Engineer: The surface this antibody Fv covers is a stretch of strands and adjoining loops on the UPF0235 protein GOHSU_12_00540, from Actinomycetes.

The target sequence is: MAAAPQQIAVTVKPNSKKGPLVQTGPDGALTVYVREPATEGKANKAVGVLLAEHFGVPKSAVVLVGGATSRLKRFRIR

The starting binder is: VH: QVQLQQPGAELVKPGASVKLSCKASGYTSTSYFMHWVKQRPGHGLEWIGEILIAPGLSNYNEKIQKKATLTADKSSSTAFMQLSSLTSEDSAVYYCARWSNGSGLDVWGAGTTVTVSS VL: DILLTQSPAILSVSPGERVSFSCRASQSIYDYLHWYQQRTNGSPRLLIKYASTLESGIPSRFSGSGSGTDFTLSINSVESEDIANYYCQQDFSLPFTFGSGTKLEIK

Folding the sequences together gives this model.
Amino acid sequence: MAAAPQQIAVTVKPNSKKGPLVQTGPDGALTVYVREPATEGKANKAVGVLLAEHFGVPKSAVVLVGGATSRLKRFRIR
Amino acid sequence: QVQLQQPGAELVKPGASVKLSCKASGYTSTSYFMHWVKQRPGHGLEWIGEILIAPGLSNYNEKIQKKATLTADKSSSTAFMQLSSLTSEDSAVYYCARWSNGSGLDVWGAGTTVTVSS
Amino acid sequence: DILLTQSPAILSVSPGERVSFSCRASQSIYDYLHWYQQRTNGSPRLLIKYASTLESGIPSRFSGSGSGTDFTLSINSVESEDIANYYCQQDFSLPFTFGSGTKLEIK
């Protein structure tokens, strides 16, 4: 028995003193704040870690699947 | 009931621009992703890009020449796609479709047929 | 980018026959594969999500199977209303991509 596969798209705010923070909006949309810069994939890695904590899953279960250079990022969670 | 309303047709001249609309109704705001798909006769379906309506952030299909700019008006629940520098290869049906986590592209507009006359 | 290869381009069958549509991915996409029906002059309609889950409101004669790279859509008893093009689509990663489609014809 497995849960349906899940992908989410989130808004990412890199270089943010608010980070690390996952903020749930009024419509359930997620905004993820990280202190890491947007360059060299540092923000992407940090966002993945925060999403893993937020969903209570192993870090390896959270994989970036789109938007590597965009503030709108798509992750797969399994 | 969720609906995506698109105008049926646009006739435009080569070199011009056109702005296509997709008005969402029937859902109270938990799904703000809008996707755009192009269909030319004989060419199947081609994904153009996506927009998250509230923040106005977009991702585009980077494999194809960028013709589209995606925008949204949150207050009217309307997504827009502007197509620029039109040529006959841009003549197609353009669909908007809703995507939400766990659902795929589950609701589609009726499509707008763009005809670029030359 | 992930290439989805659909075969054959055209299926021609008699009413009541079982038919299967093939979609093959250029890399493993696990079960991130969806099937759509498009009738002439219509919009695409989601039939099957995540390889095998029937979308609400879709007749039970439709089913999907497969994972990884090889996927199958089946209609266990074809009806005349099933005349359409059928597309597979992946949302495993951006950009989303579609197969080239298989047209179903009734003899």

What holds them together?

Analyst: Every structure and outcome here is a computed prediction, with nothing measured. Numbering runs sequentially along each chain; H: and L: mark the binder's heavy and light chains, and unprefixed residues are the target's. H:F33, H:L52 and H:L57 gather around L72. H:E50 forms a salt bridge with R74, which also lies against H:W99, L:L94 and L:F96. The light chain reaches R76 and R78 as well.

Engineer: Take S to Y at position H:29 with D to R at position L:31. Is that variant a stronger binder?

Analyst: No, it is predicted to bind about as well, so the starting design remains the incumbent, the best so far. Neither residue at H:29 keeps hold of the target. L:D31 gives up a salt bridge to R78 and the arginine finds no lasting partner, which suggests that bridge is dispensable.

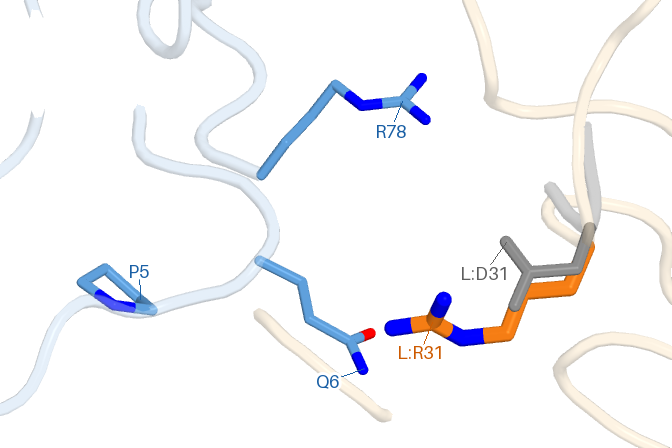
D to R at position L:31 near P5, Q6 and R78, with the old side chain gray, the new one orange and target residues blue. Here and below, any dashes link polar atoms that lie close in one sampled model; only those that persist from model to model count as bonds in the text.

Engineer: Are S to R at position H:31 and N to E at position H:101 tolerated without loss of affinity?

Analyst: Yes, and predicted affinity even improves, so both carry forward. H:R31 grazes D27, where serine had no stable contact. H:E101 still rests against Q7 but lacks asparagine's hydrogen bond to its backbone. Charge attraction to D27 may help, though neither substitution is tested alone.

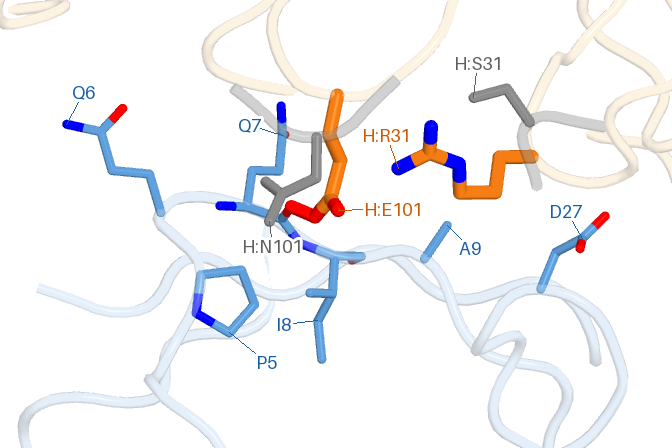
N to E at position H:101 and S to R at position H:31, with Q6, Q7 and D27.

Engineer: Is binding preserved, improved or reduced following S to G at position L:93 and L to V at position L:94?

Analyst: Reduced, in the prediction. Glycine loses serine's contact with V65. Valine keeps G66 but loses leucine's packing against R74 and its backbone hydrogen bond with V65. A more flexible loop with shorter side chains may fit this strand less well.

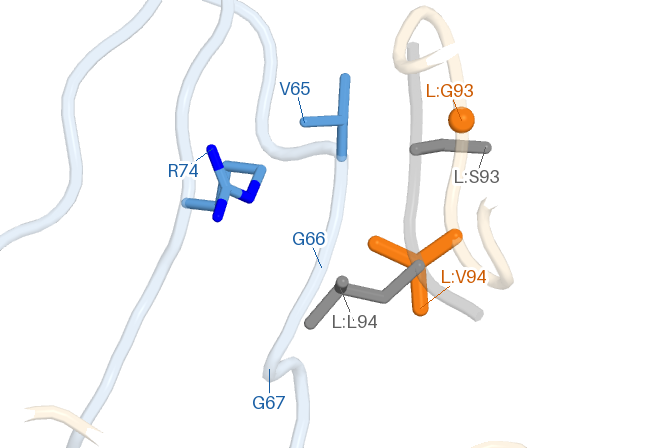
S to G at position L:93 and L to V at position L:94, with V65, G66 and R74.

Engineer: Would T to A at position H:30, N to V at H:59, W to Q at H:99 and E to N at H:101 tighten or loosen the grip?

Analyst: Loosen it greatly, as modelled, leaving no reliable bound arrangement. In the incumbent, H:T30 hydrogen-bonds to D27, H:N59 to S70 and the L72 backbone, while H:W99 meets R74 and H:E101 meets Q7. Alanine and valine side chains cannot make such bonds, and glutamine has no ring, but the blame cannot be divided.

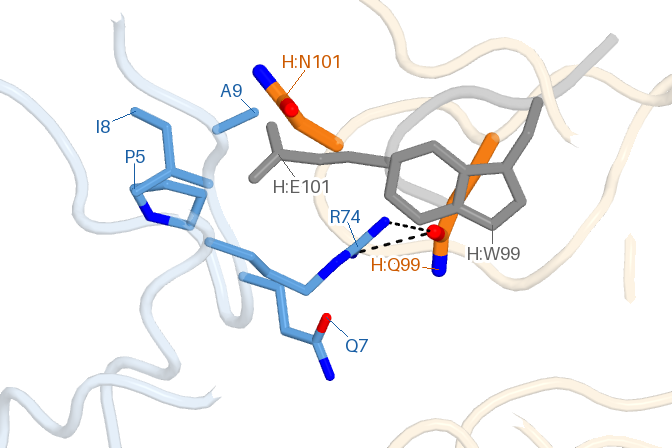
E to N at position H:101 and W to Q at position H:99, with Q7, A9 and R74.

Engineer: Is a variant with L to W at position H:57, W to R at H:99, L to K at L:94 and F to L at L:96 going to bind worse?

Analyst: Yes, it is expected to bind far worse, and its placement is uncertain. H:L57 normally nestles against T11, R71 and L72, and the other three surround R74. New positive charges beside that arginine could repel it, and tryptophan may not fit at H:57.

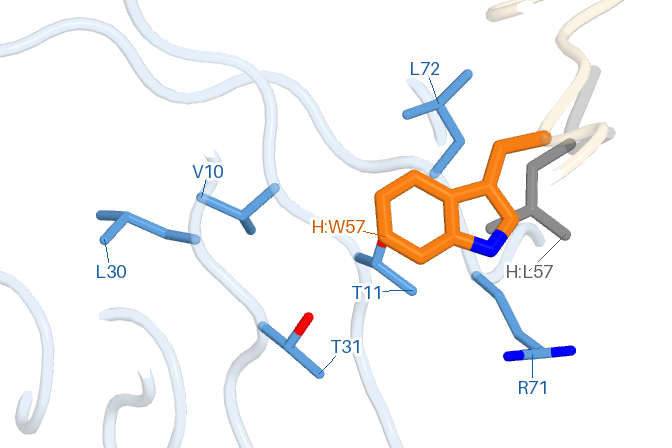
L to W at position H:57, laid onto the earlier design's pose, with T11, R71 and L72.

Engineer: Does L to P at position H:57 alone make a better binder?

Analyst: No, a far worse one by prediction, with no dependable docking. Proline probably cannot reproduce leucine's reach across T11, R71 and L72, and it may distort the loop.

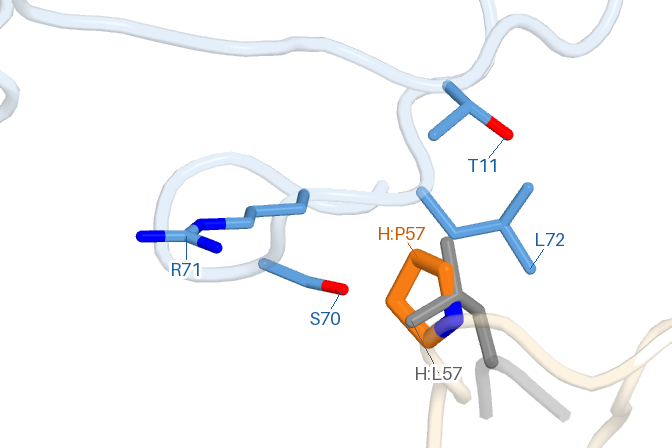
L to P at position H:57, with T11, S70, R71 and L72.

Engineer: Is the variant with F to I at position H:33 a stronger binder?

Analyst: Yes, it is predicted to be stronger and becomes the incumbent. Isoleucine keeps L72 but lets go of A9. Elsewhere, L:Y32 gains a hydrogen bond to the Q6 backbone and H:E101 leaves Q7. The smaller hydrophobic side chain may let the interface settle more comfortably.

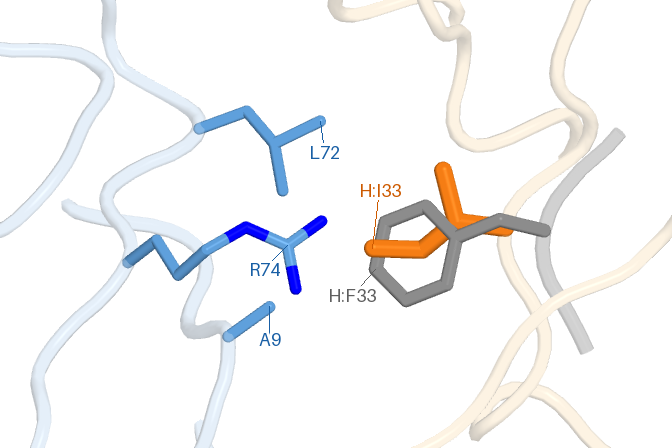
F to I at position H:33, with A9, L72 and R74.

Engineer: Are L to F at position H:57 and Y to L at position L:32 tolerated without loss of affinity?

Analyst: No, predicted affinity drops. H:F57 keeps T11 and R71 but loses L72. L:L32 only brushes Q6 and Q7, whereas tyrosine bonded to the Q6 backbone and lay against Q6 and R76. The backbone hydrogen bond of L:F92 also moves from R76 to Q7. Either substitution could be responsible.

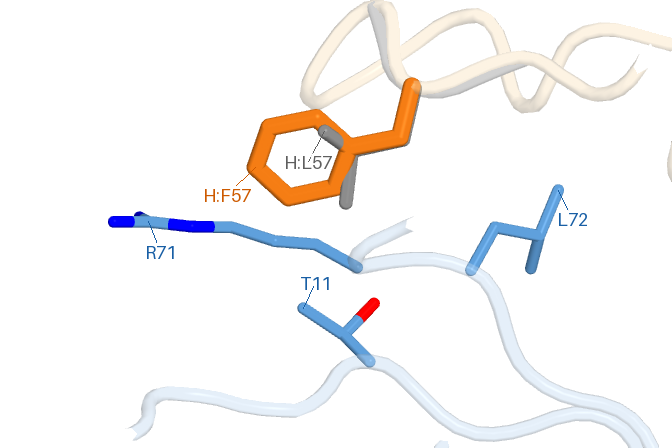
L to F at position H:57, with T11, R71 and L72.

Engineer: Is binding preserved, improved or reduced following L to Y at position H:52 and Y to E at position L:30?

Analyst: Improved, as computed, and both are kept. L:E30 forms a salt bridge with R78, which tyrosine hardly reached. H:Y52 maintains the L72 contact, and H:R31 gains a hydrogen bond to the D27 backbone. The new charge pair is a plausible contributor, though it is not isolated.

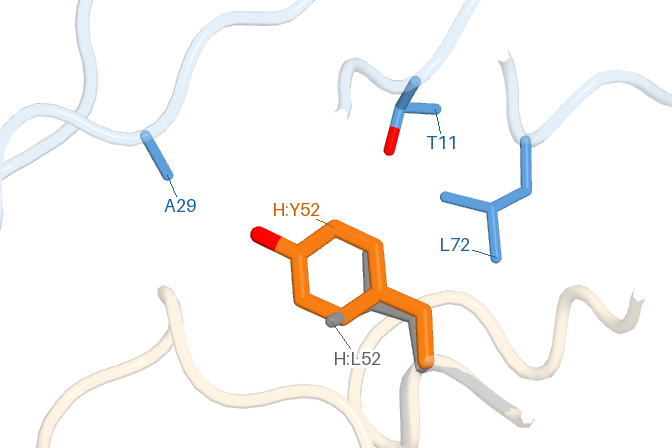
L to Y at position H:52, with T11, A29 and L72.

Engineer: Would S to F at position H:29 and T to P at position H:30 tighten or loosen the grip?

Analyst: Loosen it, the prediction says. H:F29 loses serine's faint touch on D27, while proline presses against D27 where threonine skimmed D27 and A29. H:R31 comes away from G28 and A29, and L:D31 loses a hydrogen bond to Q6, although H:H35 and H:Y52 gain contacts. Proline may reshape the loop unfavorably.

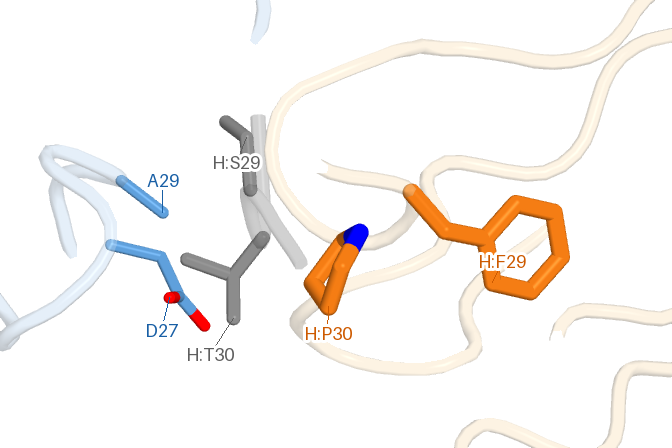
T to P at position H:30 and S to F at position H:29, with D27 and A29.

Engineer: Is the variant with P to L at position H:55 and L to K at position H:57 going to bind worse?

Analyst: Yes, far worse by prediction. H:L55 settles against T11, which proline only grazed, but H:K57 loses T11 while retaining R71 and L72. H:R31 releases D27, and L:S93 releases V65. Lysine's charge may be unwelcome beside R71, and removing proline may slacken the loop.

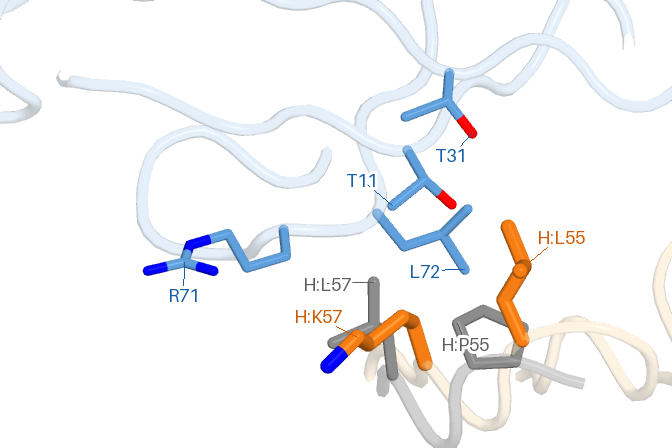
L to K at position H:57 and P to L at position H:55, with T11, R71 and L72.

Engineer: Do Y to D at position H:52 and S to W at position L:93 make a better binder?

Analyst: No, a far worse one is predicted, and no convincing complex emerges. Aspartate puts a charge where tyrosine covered hydrophobic L72, and tryptophan adds bulk where serine sat against V65. Either could disrupt the fit.

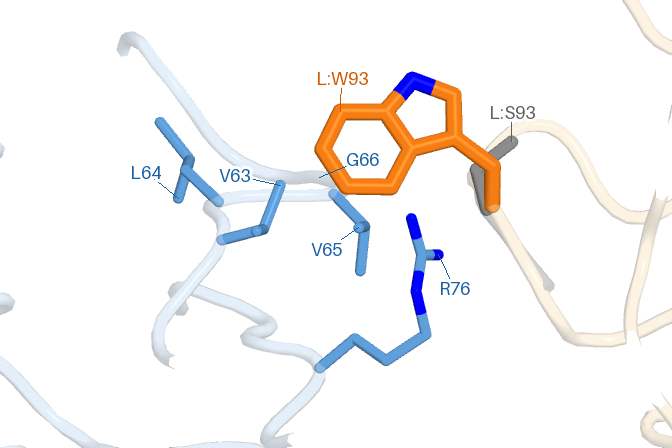
S to W at position L:93, laid onto the earlier design's pose, with V65, G66 and R76.

Engineer: Is the variant with W to F at position H:99 a stronger binder?

Analyst: No, it is expected to bind about as well, so tryptophan stays. Phenylalanine loses Q7 but keeps R74, while H:I33 picks up A9 and H:S58 loses its backbone hydrogen bond to S70. A smaller ring seems sufficient against the arginine.

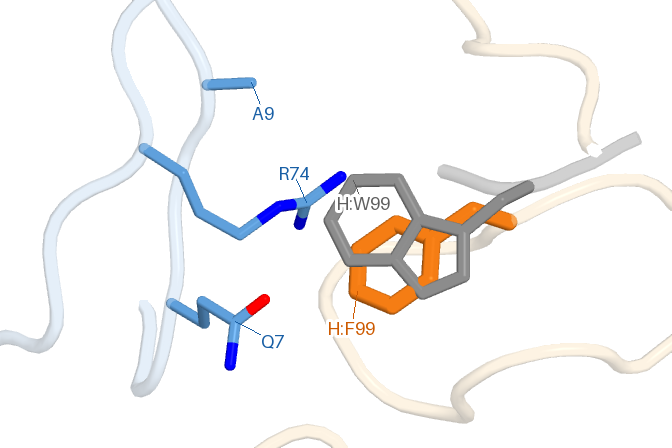
W to F at position H:99, with Q7, A9 and R74.

Engineer: Are S to F at position H:29, Y to F at H:32, S to A at H:58 and D to S at L:31 tolerated without loss of affinity?

Analyst: Yes, and computed affinity even improves, making this the incumbent. H:F29, H:F32 and L:S31 make no persistent contact, and H:A58 only skims S70 and L72. Hydrogen bonds from H:58 to S70, L:31 to Q6 and H:R31 to D27 disappear. Meanwhile H:E50 adds packing against R74, and H:Y52 against A9 and A29. The benefit may be indirect, since the substituted residues' own contacts don't explain it.

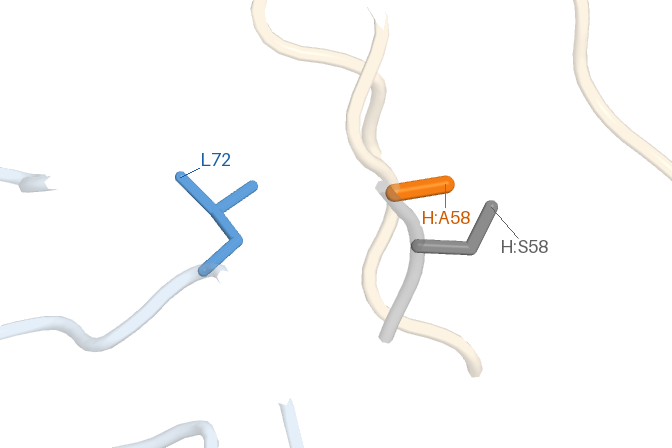
S to A at position H:58, with L72.

Engineer: Is binding preserved, improved or reduced following I to L at position H:33 and L to D at position L:94?

Analyst: Greatly reduced, as modelled. Locally it looks attractive: H:L33 firms up a marginal contact with A9, and L:D94 keeps the V65 backbone bond, adds a bond to the G67 backbone and trades packing against R74 for a salt bridge. But H:L57 loses L72, and H:N59 loses its hydrogen bonds to S70 and L72. Those losses may outweigh the gains.

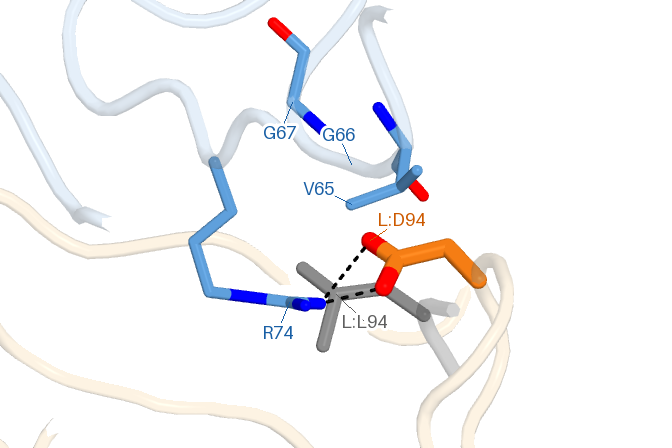
L to D at position L:94, with V65, G66, G67 and R74.

Engineer: Would E to D at position H:50, W to Y at H:99, E to V at L:30 and D to N at L:91 tighten or loosen the grip?

Analyst: Loosen it sharply, by prediction, with no trustworthy placement. The shorter aspartate may struggle to reach R74, and valine cannot form the salt bridge with R78. The contacts of H:W99 with Q7 and R74, and the backbone bond from L:D91 to Q7, could also be disturbed.

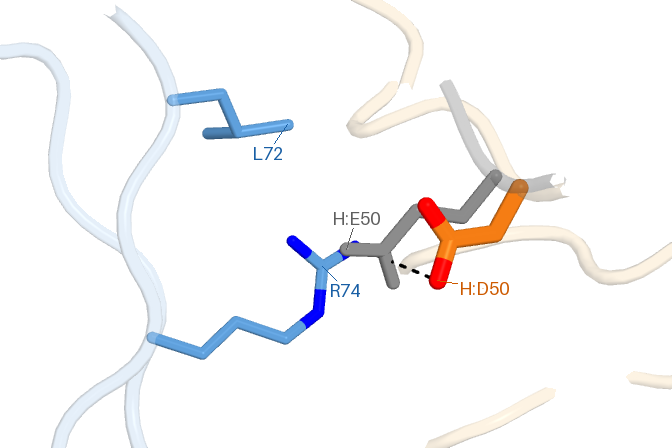
E to D at position H:50, with L72 and R74.

Engineer: Is the variant with Y to F at position H:52 and D to L at position L:91 going to bind worse?

Analyst: Yes, it is predicted to be far worse. H:F52 keeps A29 and L72 but loses A9. L:L91 retains the backbone hydrogen bond to Q7, yet H:W99 leaves Q7 and H:E101 leaves P5 and Q6, despite gains at H:R31 and L:Y32. Leucine may unsettle this polar neighborhood, or the missing hydroxyl may matter.

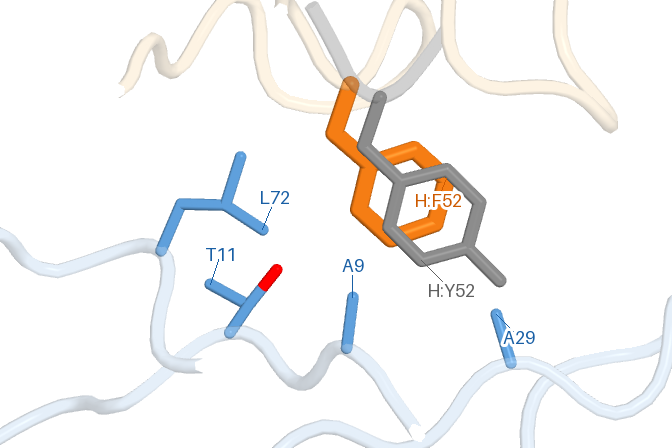
Y to F at position H:52, with A9, T11, A29 and L72.

Engineer: Which design comes out best overall?

Analyst: The incumbent, which reads: VH: QVQLQQPGAELVKPGASVKLSCKASGYTFTRFIMHWVKQRPGHGLEWIGEIYIAPGLANYNEKIQKKATLTADKSSSTAFMQLSSLTSEDSAVYYCARWSEGSGLDVWGAGTTVTVSS VL: DILLTQSPAILSVSPGERVSFSCRASQSIESYLHWYQQRTNGSPRLLIKYASTLESGIPSRFSGSGSGTDFTLSINSVESEDIANYYCQQDFSLPFTFGSGTKLEIK

It carries H:F29, H:R31, H:F32, H:I33, H:Y52, H:A58, H:E101, L:E30 and L:S31. It is predicted to bind far better than the start, with a confidently modelled interface.

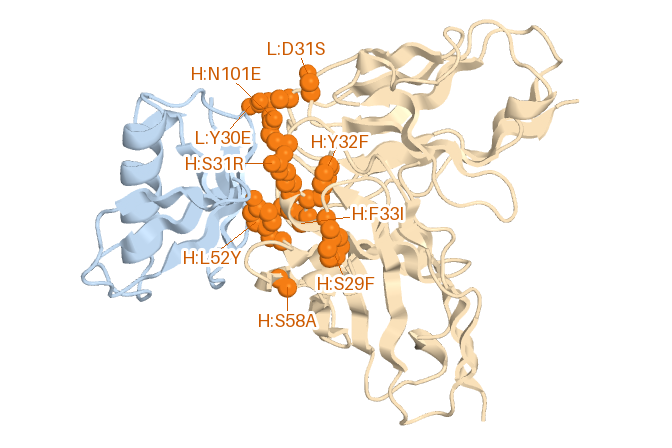
The whole final complex, with the target pale blue, the binder pale orange and side chains that differ from the start as orange spheres.

Engineer: So what does this target want from a binder?

Analyst: The predictions favor a snug, largely hydrophobic cover over L72, with leucine at H:57, tyrosine at H:52 and asparagine at H:59 supplying hydrogen bonds. Nearby at H:33, isoleucine is preferred to phenylalanine. For R74, they favor glutamate at H:50 amid nonpolar neighbors: tryptophan or phenylalanine at H:99, leucine at L:94 and phenylalanine at L:96. Around these, the best design pairs L:E30 with R78, rests L:Y32 and L:F92 against R76, keeps small L:S93 beside V65, and meets Q7 with H:E101, L:Y50 and L:D91.

They disfavor proline at H:57. With less certainty, because those substitutions come in groups, they also disfavor positive charges beside R71 or R74, aspartate at H:52 or L:94, and bulk at L:93. A new salt bridge appears to be a poor trade if the hold around L72 slips.